Computed nanobody swaps against a DUF309 domain-containing protein from Cyanophyceae

Target, DUF309 domain-containing protein: MLPDHLSSDDWPPAFWLGVEQFNQQEFYACHDTLEAIWLEAADPQRTFYQGILQIAVALYHLSNHNWQGAVTLLGEGLHRLSHYPNDYANLDLDRFREDCYTLLQALQPLGPDTLAGWLPQWQATHPLPRLVTASPGQPC
Starting nanobody, numbered sequentially along the chain rather than by an antibody scheme: QVQLQESGGGLVQPGGSLRLSCAASGDISSINRMGWYRQSPGKQRELVATIKSDGSTKHVYSVKGRFTISRENAKNAWYLQMNSLKPEDTGVYYCHAVTLPLDESWGQGTQVTVSS

Computed backbone of the complex, before any changes:
Amino acid sequence: MLPDHLSSDDWPPAFWLGVEQFNQQEFYACHDTLEAIWLEAADPQRTFYQGILQIAVALYHLSNHNWQGAVTLLGEGLHRLSHYPNDYANLDLDRFREDCYTLLQALQPLGPDTLAGWLPQWQATHPLPRLVTASPGQPC
Amino acid sequence: QVQLQESGGGLVQPGGSLRLSCAASGDISSINRMGWYRQSPGKQRELVATIKSDGSTKHVYSVKGRFTISRENAKNAWYLQMNSLKPEDTGVYYCHAVTLPLDESWGQGTQVTVSS
Repeated sequence: MLPDHLSSDDWPPAFWLGVEQFNQQEFYACHDTLEAIWLEAADPQRTFYQGILQIAVALYHLSNHNWQGAVTLLGEGLHRLSHYPNDYANLDLDRFREDCYTLLQALQPLGPDTLAGWLPQWQATHPLPRLVTASPGQPC
Repeated sequence: QVQLQESGGGLVQPGGSLRLSCAASGDISSINRMGWYRQSPGKQRELVATIKSDGSTKHVYSVKGRFTISRENAKNAWYLQMNSLKPEDTGVYYCHAVTLPLDESWGQGTQVTVSS
């Protein structure tokens, strides 16, 4: 196997720890975990890690009511992830991108002064995006 | 934006030492992490060492005990002290910054050649 070519079974254990931290909304811990592997990674995995990292930091900013940070990083992360297959890393990336895009569209018209009042209402009916495994054997 | 300028590369014999410097300008307050990467011909760029804004460092196994990353806050400068150099350390060394909002900047690179 060439150094810059990985199958879905060759992902480092720290990647899966980062995914679990993301899904538990431990976004700061997720950032630290994924940054460590990102620093040493080669493409195509490096840009994928960066996309996930940016969305984790975006959601951290969201929880701290930093509207500009949330919008900017969510958009940048989605752009990076747009280049990957729907089931990359054996994740349902299509669903993840859709959920992130829905959140971004809702955030963009708000501005910095309305986010704090808006967020609890939004979250009551919209769970945060999650990184779940792809369904085997069927189109997503 | 952050601009990075490396210096200190050159030709050195095996067992010798070099000190690389990286000067940063622009939005310095946005820097969260600095690092050094190197690239040998035909290979991908690889991490050598990194330092966070809190002073914590990491060195890859192949350079541990021989290379030391450090910073000088007063000059907005970062250094890589390279001791006990080996021919396999030959390559172009790049200064690297991670800035907010989680973006990266690269220097132009400085050549290090370890040859007898």

Every structure and binding outcome below comes from computational prediction; nothing here has been measured.

Trial 1. The swaps L102A and D103R, neighbors in CDR3, are made together on the starting design, and predicted binding is stronger. L102 packs on the target's H31, L53, Q54 and V57; the smaller A102 sits against target W38, Q50 and L53, and its backbone hydrogen-bonds to Q50. D103 makes only slight contact with target R80, whereas R103 forms a salt bridge with target E76. Nearby, binder L100 gains packing on L73, and P101 on H31 and V57. The new pairing of opposite charges probably helps, but the two swaps are not separated. The double variant becomes the running best.

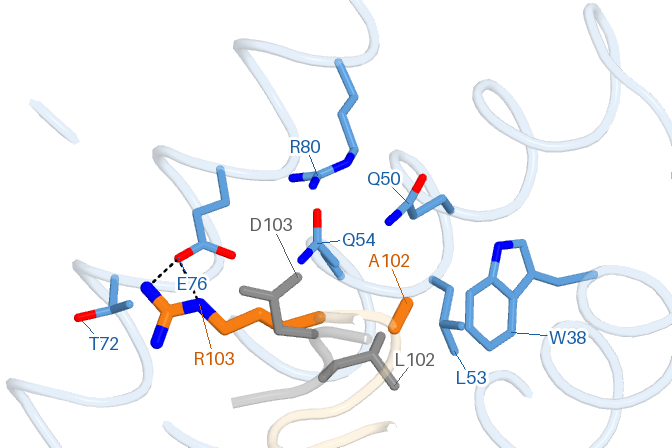
Close-up of L102A and D103R, with the old side chains gray, the new ones orange and target residues including W38, Q50, L53 and E76 blue. These views use one predicted model apiece and draw its polar contacts as dashes; some don't hold up in repeat predictions, and the text doesn't count them.

Trial 2. R33Y in CDR1 is paired with R103P in CDR3, and the variant underperforms the running best in silico by a wide margin. R33 forms a salt bridge with target E35 and packs on target L39, while R103 holds its salt bridge with E76. The variant has no reliable predicted pose, so its new contacts cannot be read. Neither tyrosine nor proline carries a positive charge, and losing two charge pairs at once is a likely reason. The running best is unchanged.

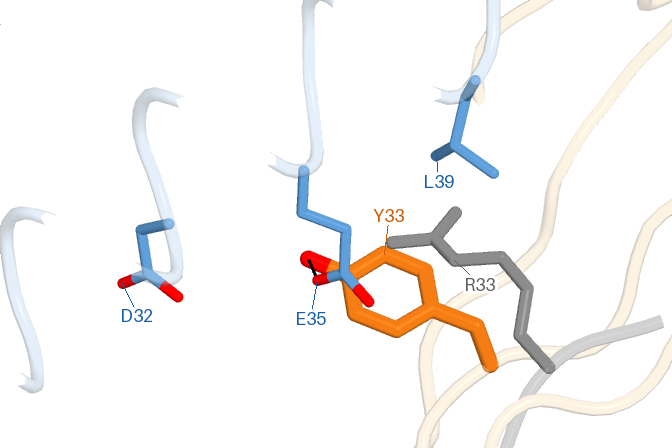
Close-up of R33Y beside target residues D32, E35 and L39.

Trial 3. Two CDR3 swaps, P101L and R103I, are predicted to be deleterious together. P101 packs on the target's H31, V57 and L73; L101 keeps only L73 but has a backbone hydrogen bond to Q54. At 103 the salt bridge with target E76 disappears, leaving I103 in slight contact with Q54. Packing by L100 on L73, and by A102 on W38 and Q50, is lost too. An uncharged isoleucine cannot replace arginine's charge pairing, which may explain part of the drop. The running best stays in place.

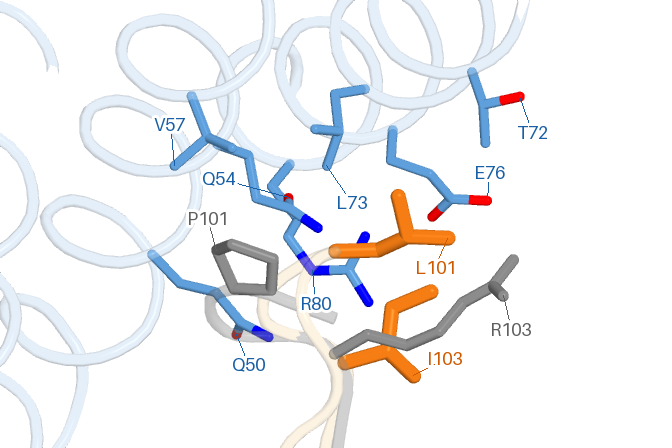
Close-up of P101L and R103I, with target residues including Q54, V57, L73 and E76.

Trial 4. With R33E in CDR1 and L100G in CDR3, predicted binding is much weaker. Before the swaps, R33 pairs with target E35 and packs on L39, and L100 packs on target L73. Afterwards the model offers no dependable pose. E33 would bring negative charge towards an acidic target residue, and glycine has no side chain with which to pack, so either change could contribute. The pair is not carried forward.

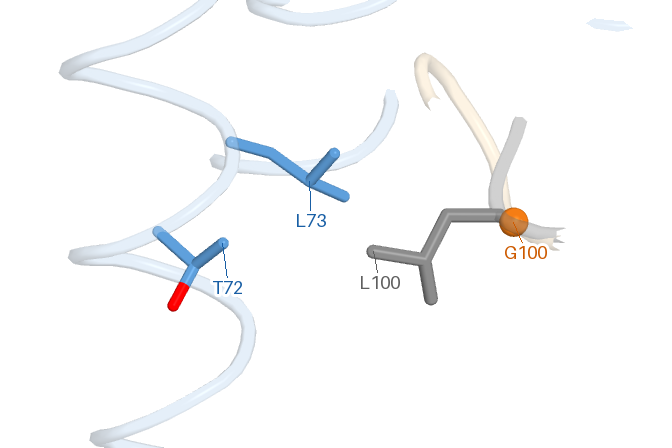
Close-up of L100G laid onto the earlier design's pose, with target residues T72 and L73.

Trial 5. V98L and E104Q, both in CDR3, are predicted to be strongly deleterious as a pair. V98 packs on target W38; E104 also packs there and forms a salt bridge with target R46. No trustworthy pose is available for the variant. Glutamine is close in size to glutamate but uncharged, so loss of the R46 salt bridge is a plausible cause, though the contribution of L98 remains unknown. The running best does not change.

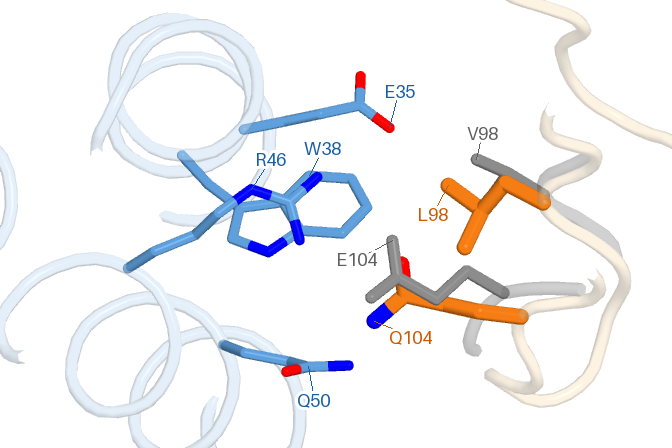
Close-up of V98L and E104Q laid onto the earlier design's pose, with target residues including E35, W38 and R46.

Trial 6. The single CDR3 swap L100F outperforms the running best in silico. L100 packs on target L73, while F100 packs instead on the target's Y28, H31 and V57. The gain comes despite the loss of P101 packing on H31 and A102 packing on Q50. A larger, aromatic side chain probably makes better use of this partly aromatic surface. F100 is carried forward in the new running best.

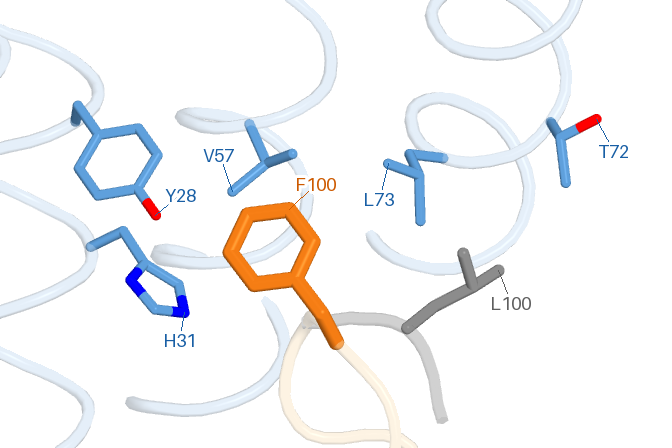
Close-up of L100F, with target residues including Y28, H31, V57 and L73.

Trial 7. V98M, a lone swap in CDR3, gives weaker predicted binding. V98 packs on target W38; M98 keeps that contact and adds packing on target E35. The contact list therefore does not explain the decline. Methionine's longer side chain may fit less well here, but that is only a tentative reading. V98 is retained.

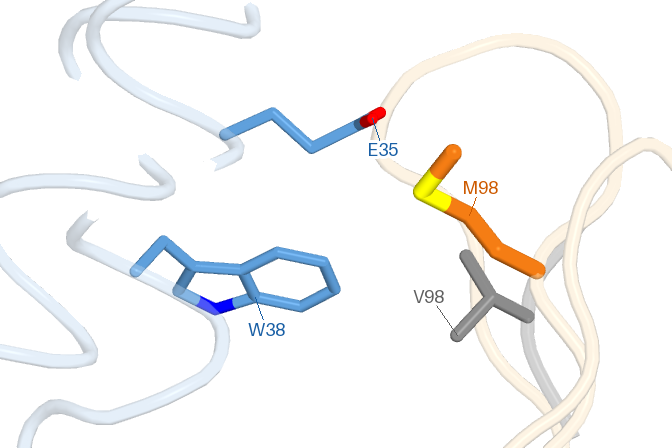
Close-up of V98M beside target residues E35 and W38.

Trial 8. R33T in CDR1 and F100L in CDR3 together underperform the running best in silico. T33 makes only slight contact with target E35 and L39, without the salt bridge that R33 provides. L100 has no steady target contact, where F100 packs on Y28, H31 and V57. P101 also loses its backbone hydrogen bond to target Q54 and its packing on V57, and A102 loses W38. The missing charge and the missing aromatic ring are both plausible contributors. Neither swap is adopted.

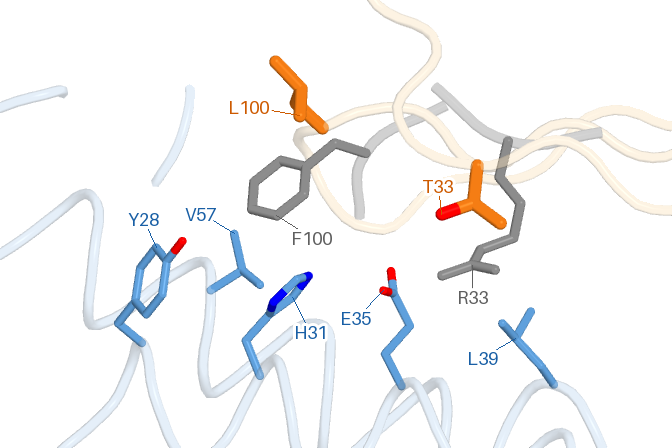
Close-up of R33T and F100L, with target residues including Y28, H31, E35 and V57.

Trial 9. Placing tyrosine at two CDR3 positions, V98Y and F100Y, is predicted to be strongly deleterious. Y98 hydrogen-bonds to the target's H31 and E35 and packs on E35 and W38, more contact than V98 has with W38 alone. Y100, however, only grazes V57 and H61, losing F100's packing on Y28, H31 and V57. Binder L47 also loses L39, and P101 loses its Q54 backbone hydrogen bond and V57 packing, while Q44 gains packing on target A42. The bulk of Y98 may disturb the surrounding contacts, but the pair does not isolate it. The running best stands.

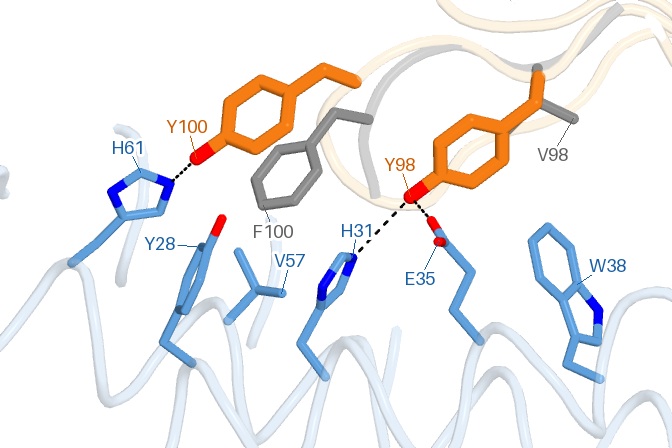
Close-up of V98Y and F100Y, with target residues including H31, E35, W38 and V57.

Trial 10. R33E is tested alone in CDR1, and predicted binding is much weaker. R33's salt bridge with target E35 gives way to two negative charges close together. F100 gains packing on target H61 but loses Y28 and H31, and P101 loses its backbone hydrogen bond to Q54. Charge repulsion is the likely reason. As a single swap, this shows that R33E is costly in the model without help from a second change. R33 remains.

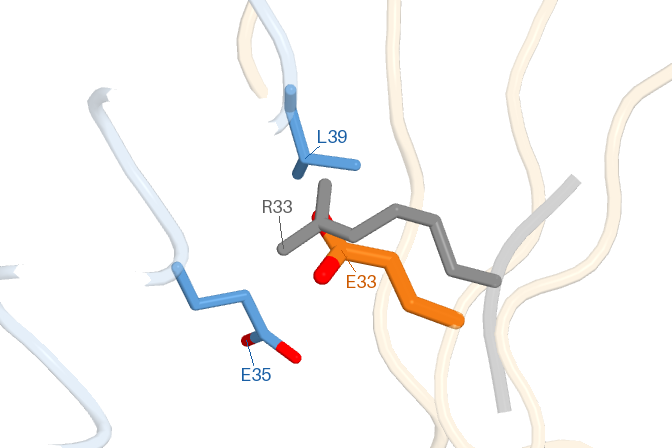
Close-up of R33E beside target residues E35 and L39.

Trial 11. F100R, a single CDR3 swap, is predicted to be strongly deleterious. F100's packing on target Y28, H31 and V57 vanishes, and R100 finds no steady target contact. P101 loses its Q54 backbone hydrogen bond and V57 packing, and A102 loses W38, although A102's backbone gains a hydrogen bond to Q54. A charged side chain is probably a poor replacement for a nonpolar aromatic one at this site. F100 stays.

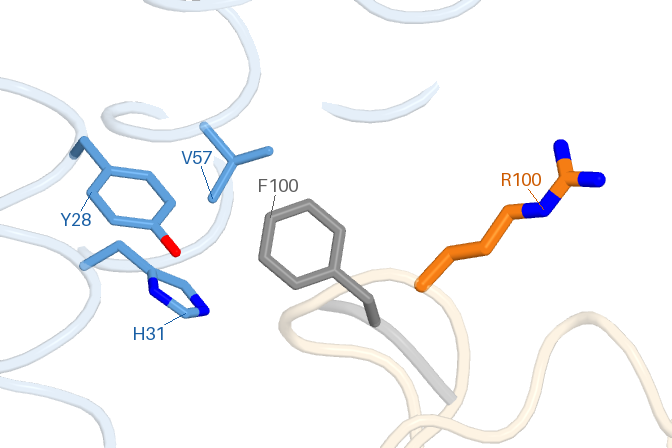
Close-up of F100R beside target residues Y28, H31 and V57.

Trial 12. K58Y in CDR2 is combined with P101N in CDR3, and predicted binding is stronger. K58 forms a salt bridge with target E40; Y58 replaces it with a hydrogen bond and packing on the same residue. P101 packs on V57 and L73 and has a backbone hydrogen bond to Q54. N101 keeps the Q54 bond and L73 packing, loses V57 and adds a hydrogen bond to target H61. F100 gains a backbone hydrogen bond to H31 and packing on Y60. Polar groups that still reach the target may help at both positions, but the credit cannot be divided. Both swaps enter the new running best.

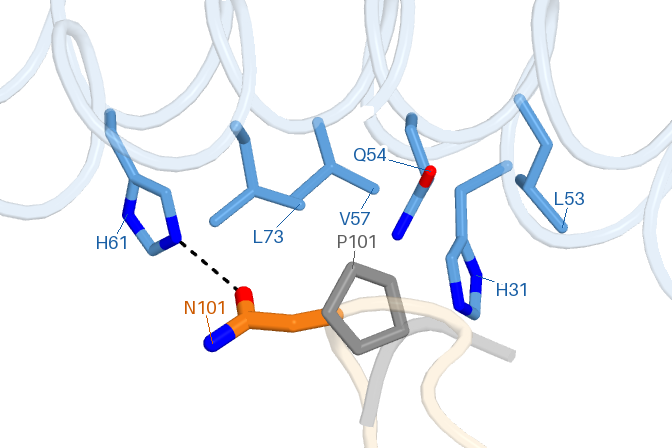
Close-up of P101N, with target residues including Q54, V57, H61 and L73.

Trial 13. F100I, again at the CDR3 position facing the target's aromatic patch, underperforms the running best in silico. F100 packs on Y28, H31, V57 and Y60 and has a backbone hydrogen bond to H31. I100 makes only slight contact with H31 and V57. Isoleucine is nonpolar but lacks an aromatic ring, which suggests that greasiness alone is not enough here. The swap is set aside.

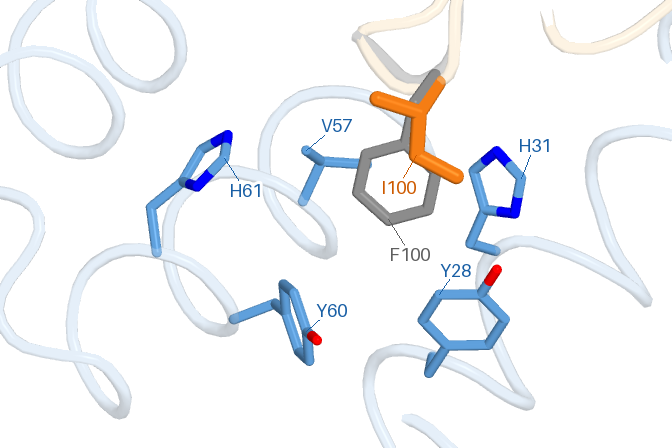
Close-up of F100I, with target residues including Y28, H31, V57 and Y60.

Trial 14. A102V and R103K, adjacent in CDR3, are together predicted to be neutral. V102 retains A102's packing on target W38 and L53 and its backbone hydrogen bond to Q50, and also packs on Q50 and Q54. K103 preserves the salt bridge with target E76 and packs on it. Binder R33 gains packing on E35, and H96 on W38. Both swaps are conservative in character, with the positive charge at 103 maintained, which fits the small effect. The running best is kept.

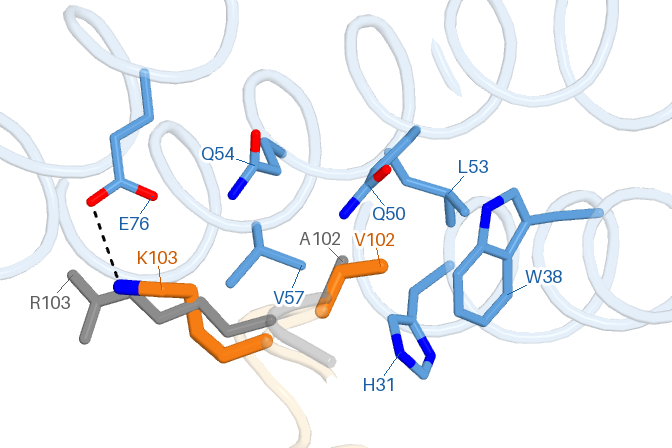
Close-up of A102V and R103K, with target residues including W38, Q50, L53 and E76.

Trial 15. H96Y and A102Y, both in CDR3, give weaker predicted binding as a pair. Residue 96 has only slight target contact before and after. Y102 gains much: hydrogen bonds to the target's H31 and E35 and packing on H31, E35, W38, L53 and V57, with the Q50 backbone bond kept. Yet F100 loses its packing on Y28 and H31 and its backbone bond to H31. Bulky Y102 may displace F100, so added contacts do not guarantee a better prediction. The pair is not adopted.

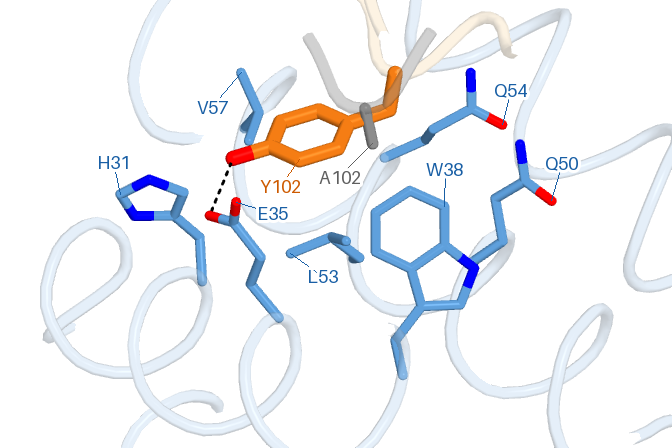
Close-up of A102Y, with target residues including H31, E35, W38 and L53.

Trial 16. N101D, a single CDR3 swap, is predicted to be neutral. D101 reproduces N101's contacts: a backbone hydrogen bond to target Q54, a hydrogen bond to H61 and packing on L73. Binder Q44 additionally hydrogen-bonds to the backbone of target D43. The two side chains are similar in size and both polar, consistent with the matching result. N101 remains in the running best.

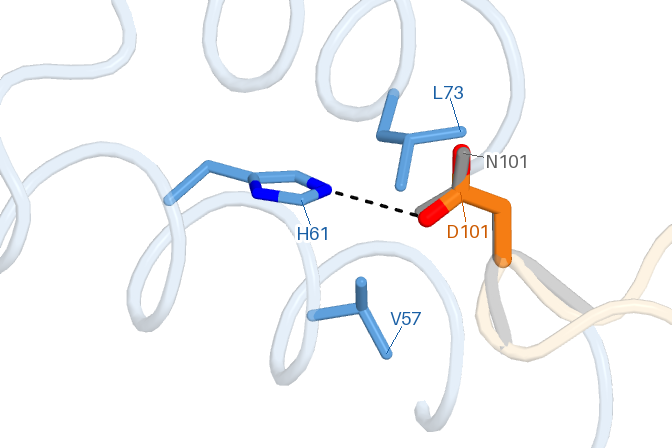
Close-up of N101D beside target residues V57, H61 and L73.

Trial 17. Y58E in CDR2 and F100Y in CDR3 are predicted to be deleterious together. Y58 hydrogen-bonds to and packs on target E40, whereas E58 puts a like charge near it. Y100 retains only slight contact with H31 and V57, in place of F100's broader packing. A new hydrogen bond from binder N32 to target E35 does not offset the decline. Repulsion at 58 and lost packing at 100 are both plausible causes. The running best is unchanged.

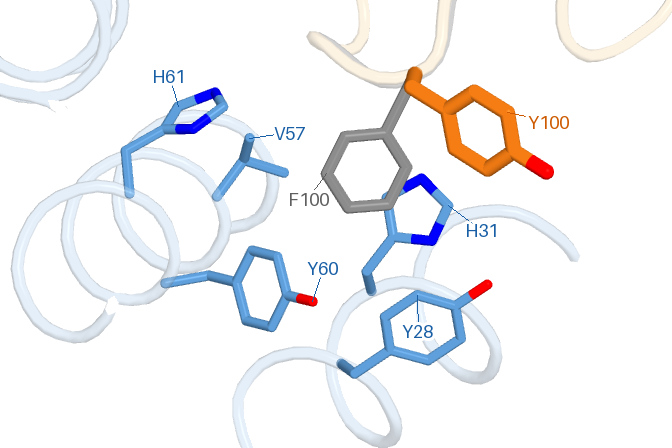
Close-up of F100Y, with target residues including Y28, H31, V57 and Y60.

Trial 18. V98S and N101S, both in CDR3, leave predicted binding about level with the running best. S98 still packs on target W38. S101 keeps the backbone hydrogen bond to Q54 and packing on L73 but loses the hydrogen bond to H61, and F100 loses Y60. Small side chains at both positions seem tolerated, at least in combination. The swaps are not carried forward.

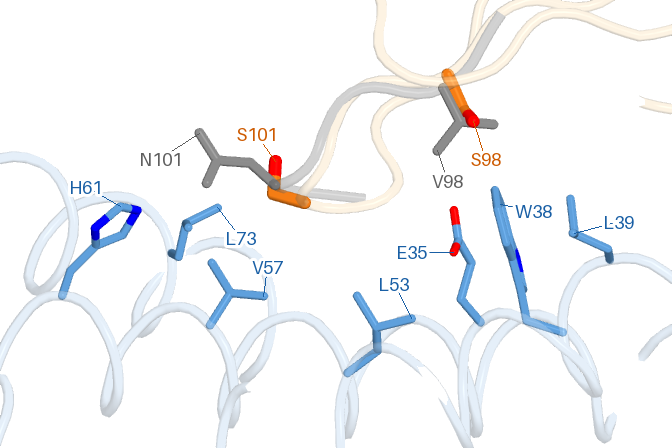
Close-up of V98S and N101S, with target residues including W38, V57, H61 and L73.

The overall best is the design from trial 12, carrying K58Y, L100F, P101N, L102A and D103R. Its predicted binding is far stronger than that of the starting design, and its modelled interface is confident.

Best design: QVQLQESGGGLVQPGGSLRLSCAASGDISSINRMGWYRQSPGKQRELVATIKSDGSTYHVYSVKGRFTISRENAKNAWYLQMNSLKPEDTGVYYCHAVTFNARESWGQGTQVTVSS

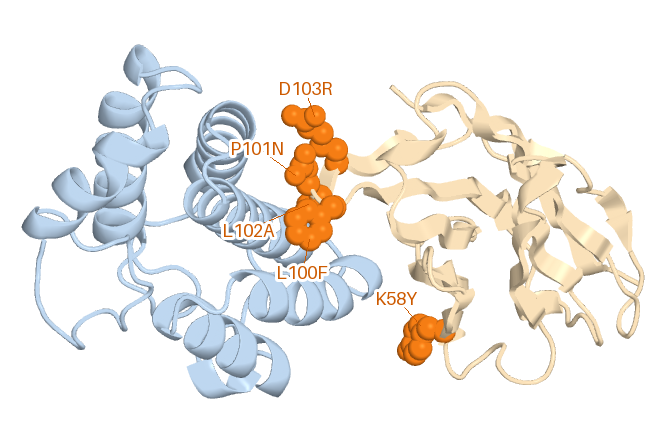
The whole final complex, with the target pale blue, the binder pale orange and the side chains that differ from the start shown as orange spheres.

What the target favors in a binder

The predictions favor a binder that matches the target's charges around a compact, partly aromatic center. At 33, arginine suits target E35 and L39; glutamate is costly even alone, and tyrosine and threonine appear only in weaker pairs. At 103, a basic side chain suits E76: arginine and lysine both serve, while isoleucine and proline occur in deleterious pairs. E104 pairs with target R46, though its neutral replacement was tested only alongside V98L.

Position 100 most clearly favors phenylalanine, against Y28, H31, V57 and Y60. Leucine, isoleucine and arginine each compare poorly in single swaps, and tyrosine appears only in weaker pairs, so neither greasiness nor an aromatic ring alone seems sufficient.

Small side chains look best near W38. At 98, valine is favored over methionine, and serine is tolerated in a neutral pair. At 102, alanine works and valine is tolerated alongside R103K, while tyrosine falls in a weaker pair despite its many contacts. Position 101 accepts asparagine or aspartate, and serine in a pair, so the H61 hydrogen bond may not be essential. At 58, tyrosine suits E40 within a beneficial pair, while glutamate risks repulsion. Framework residues Y37 and L47 also touch the target around L39, but no swap tests them.

The main things to avoid are acidic side chains facing E35 or E40, loss of positive charge near E76, and bulk at 98 or 102 that may cost F100 its place.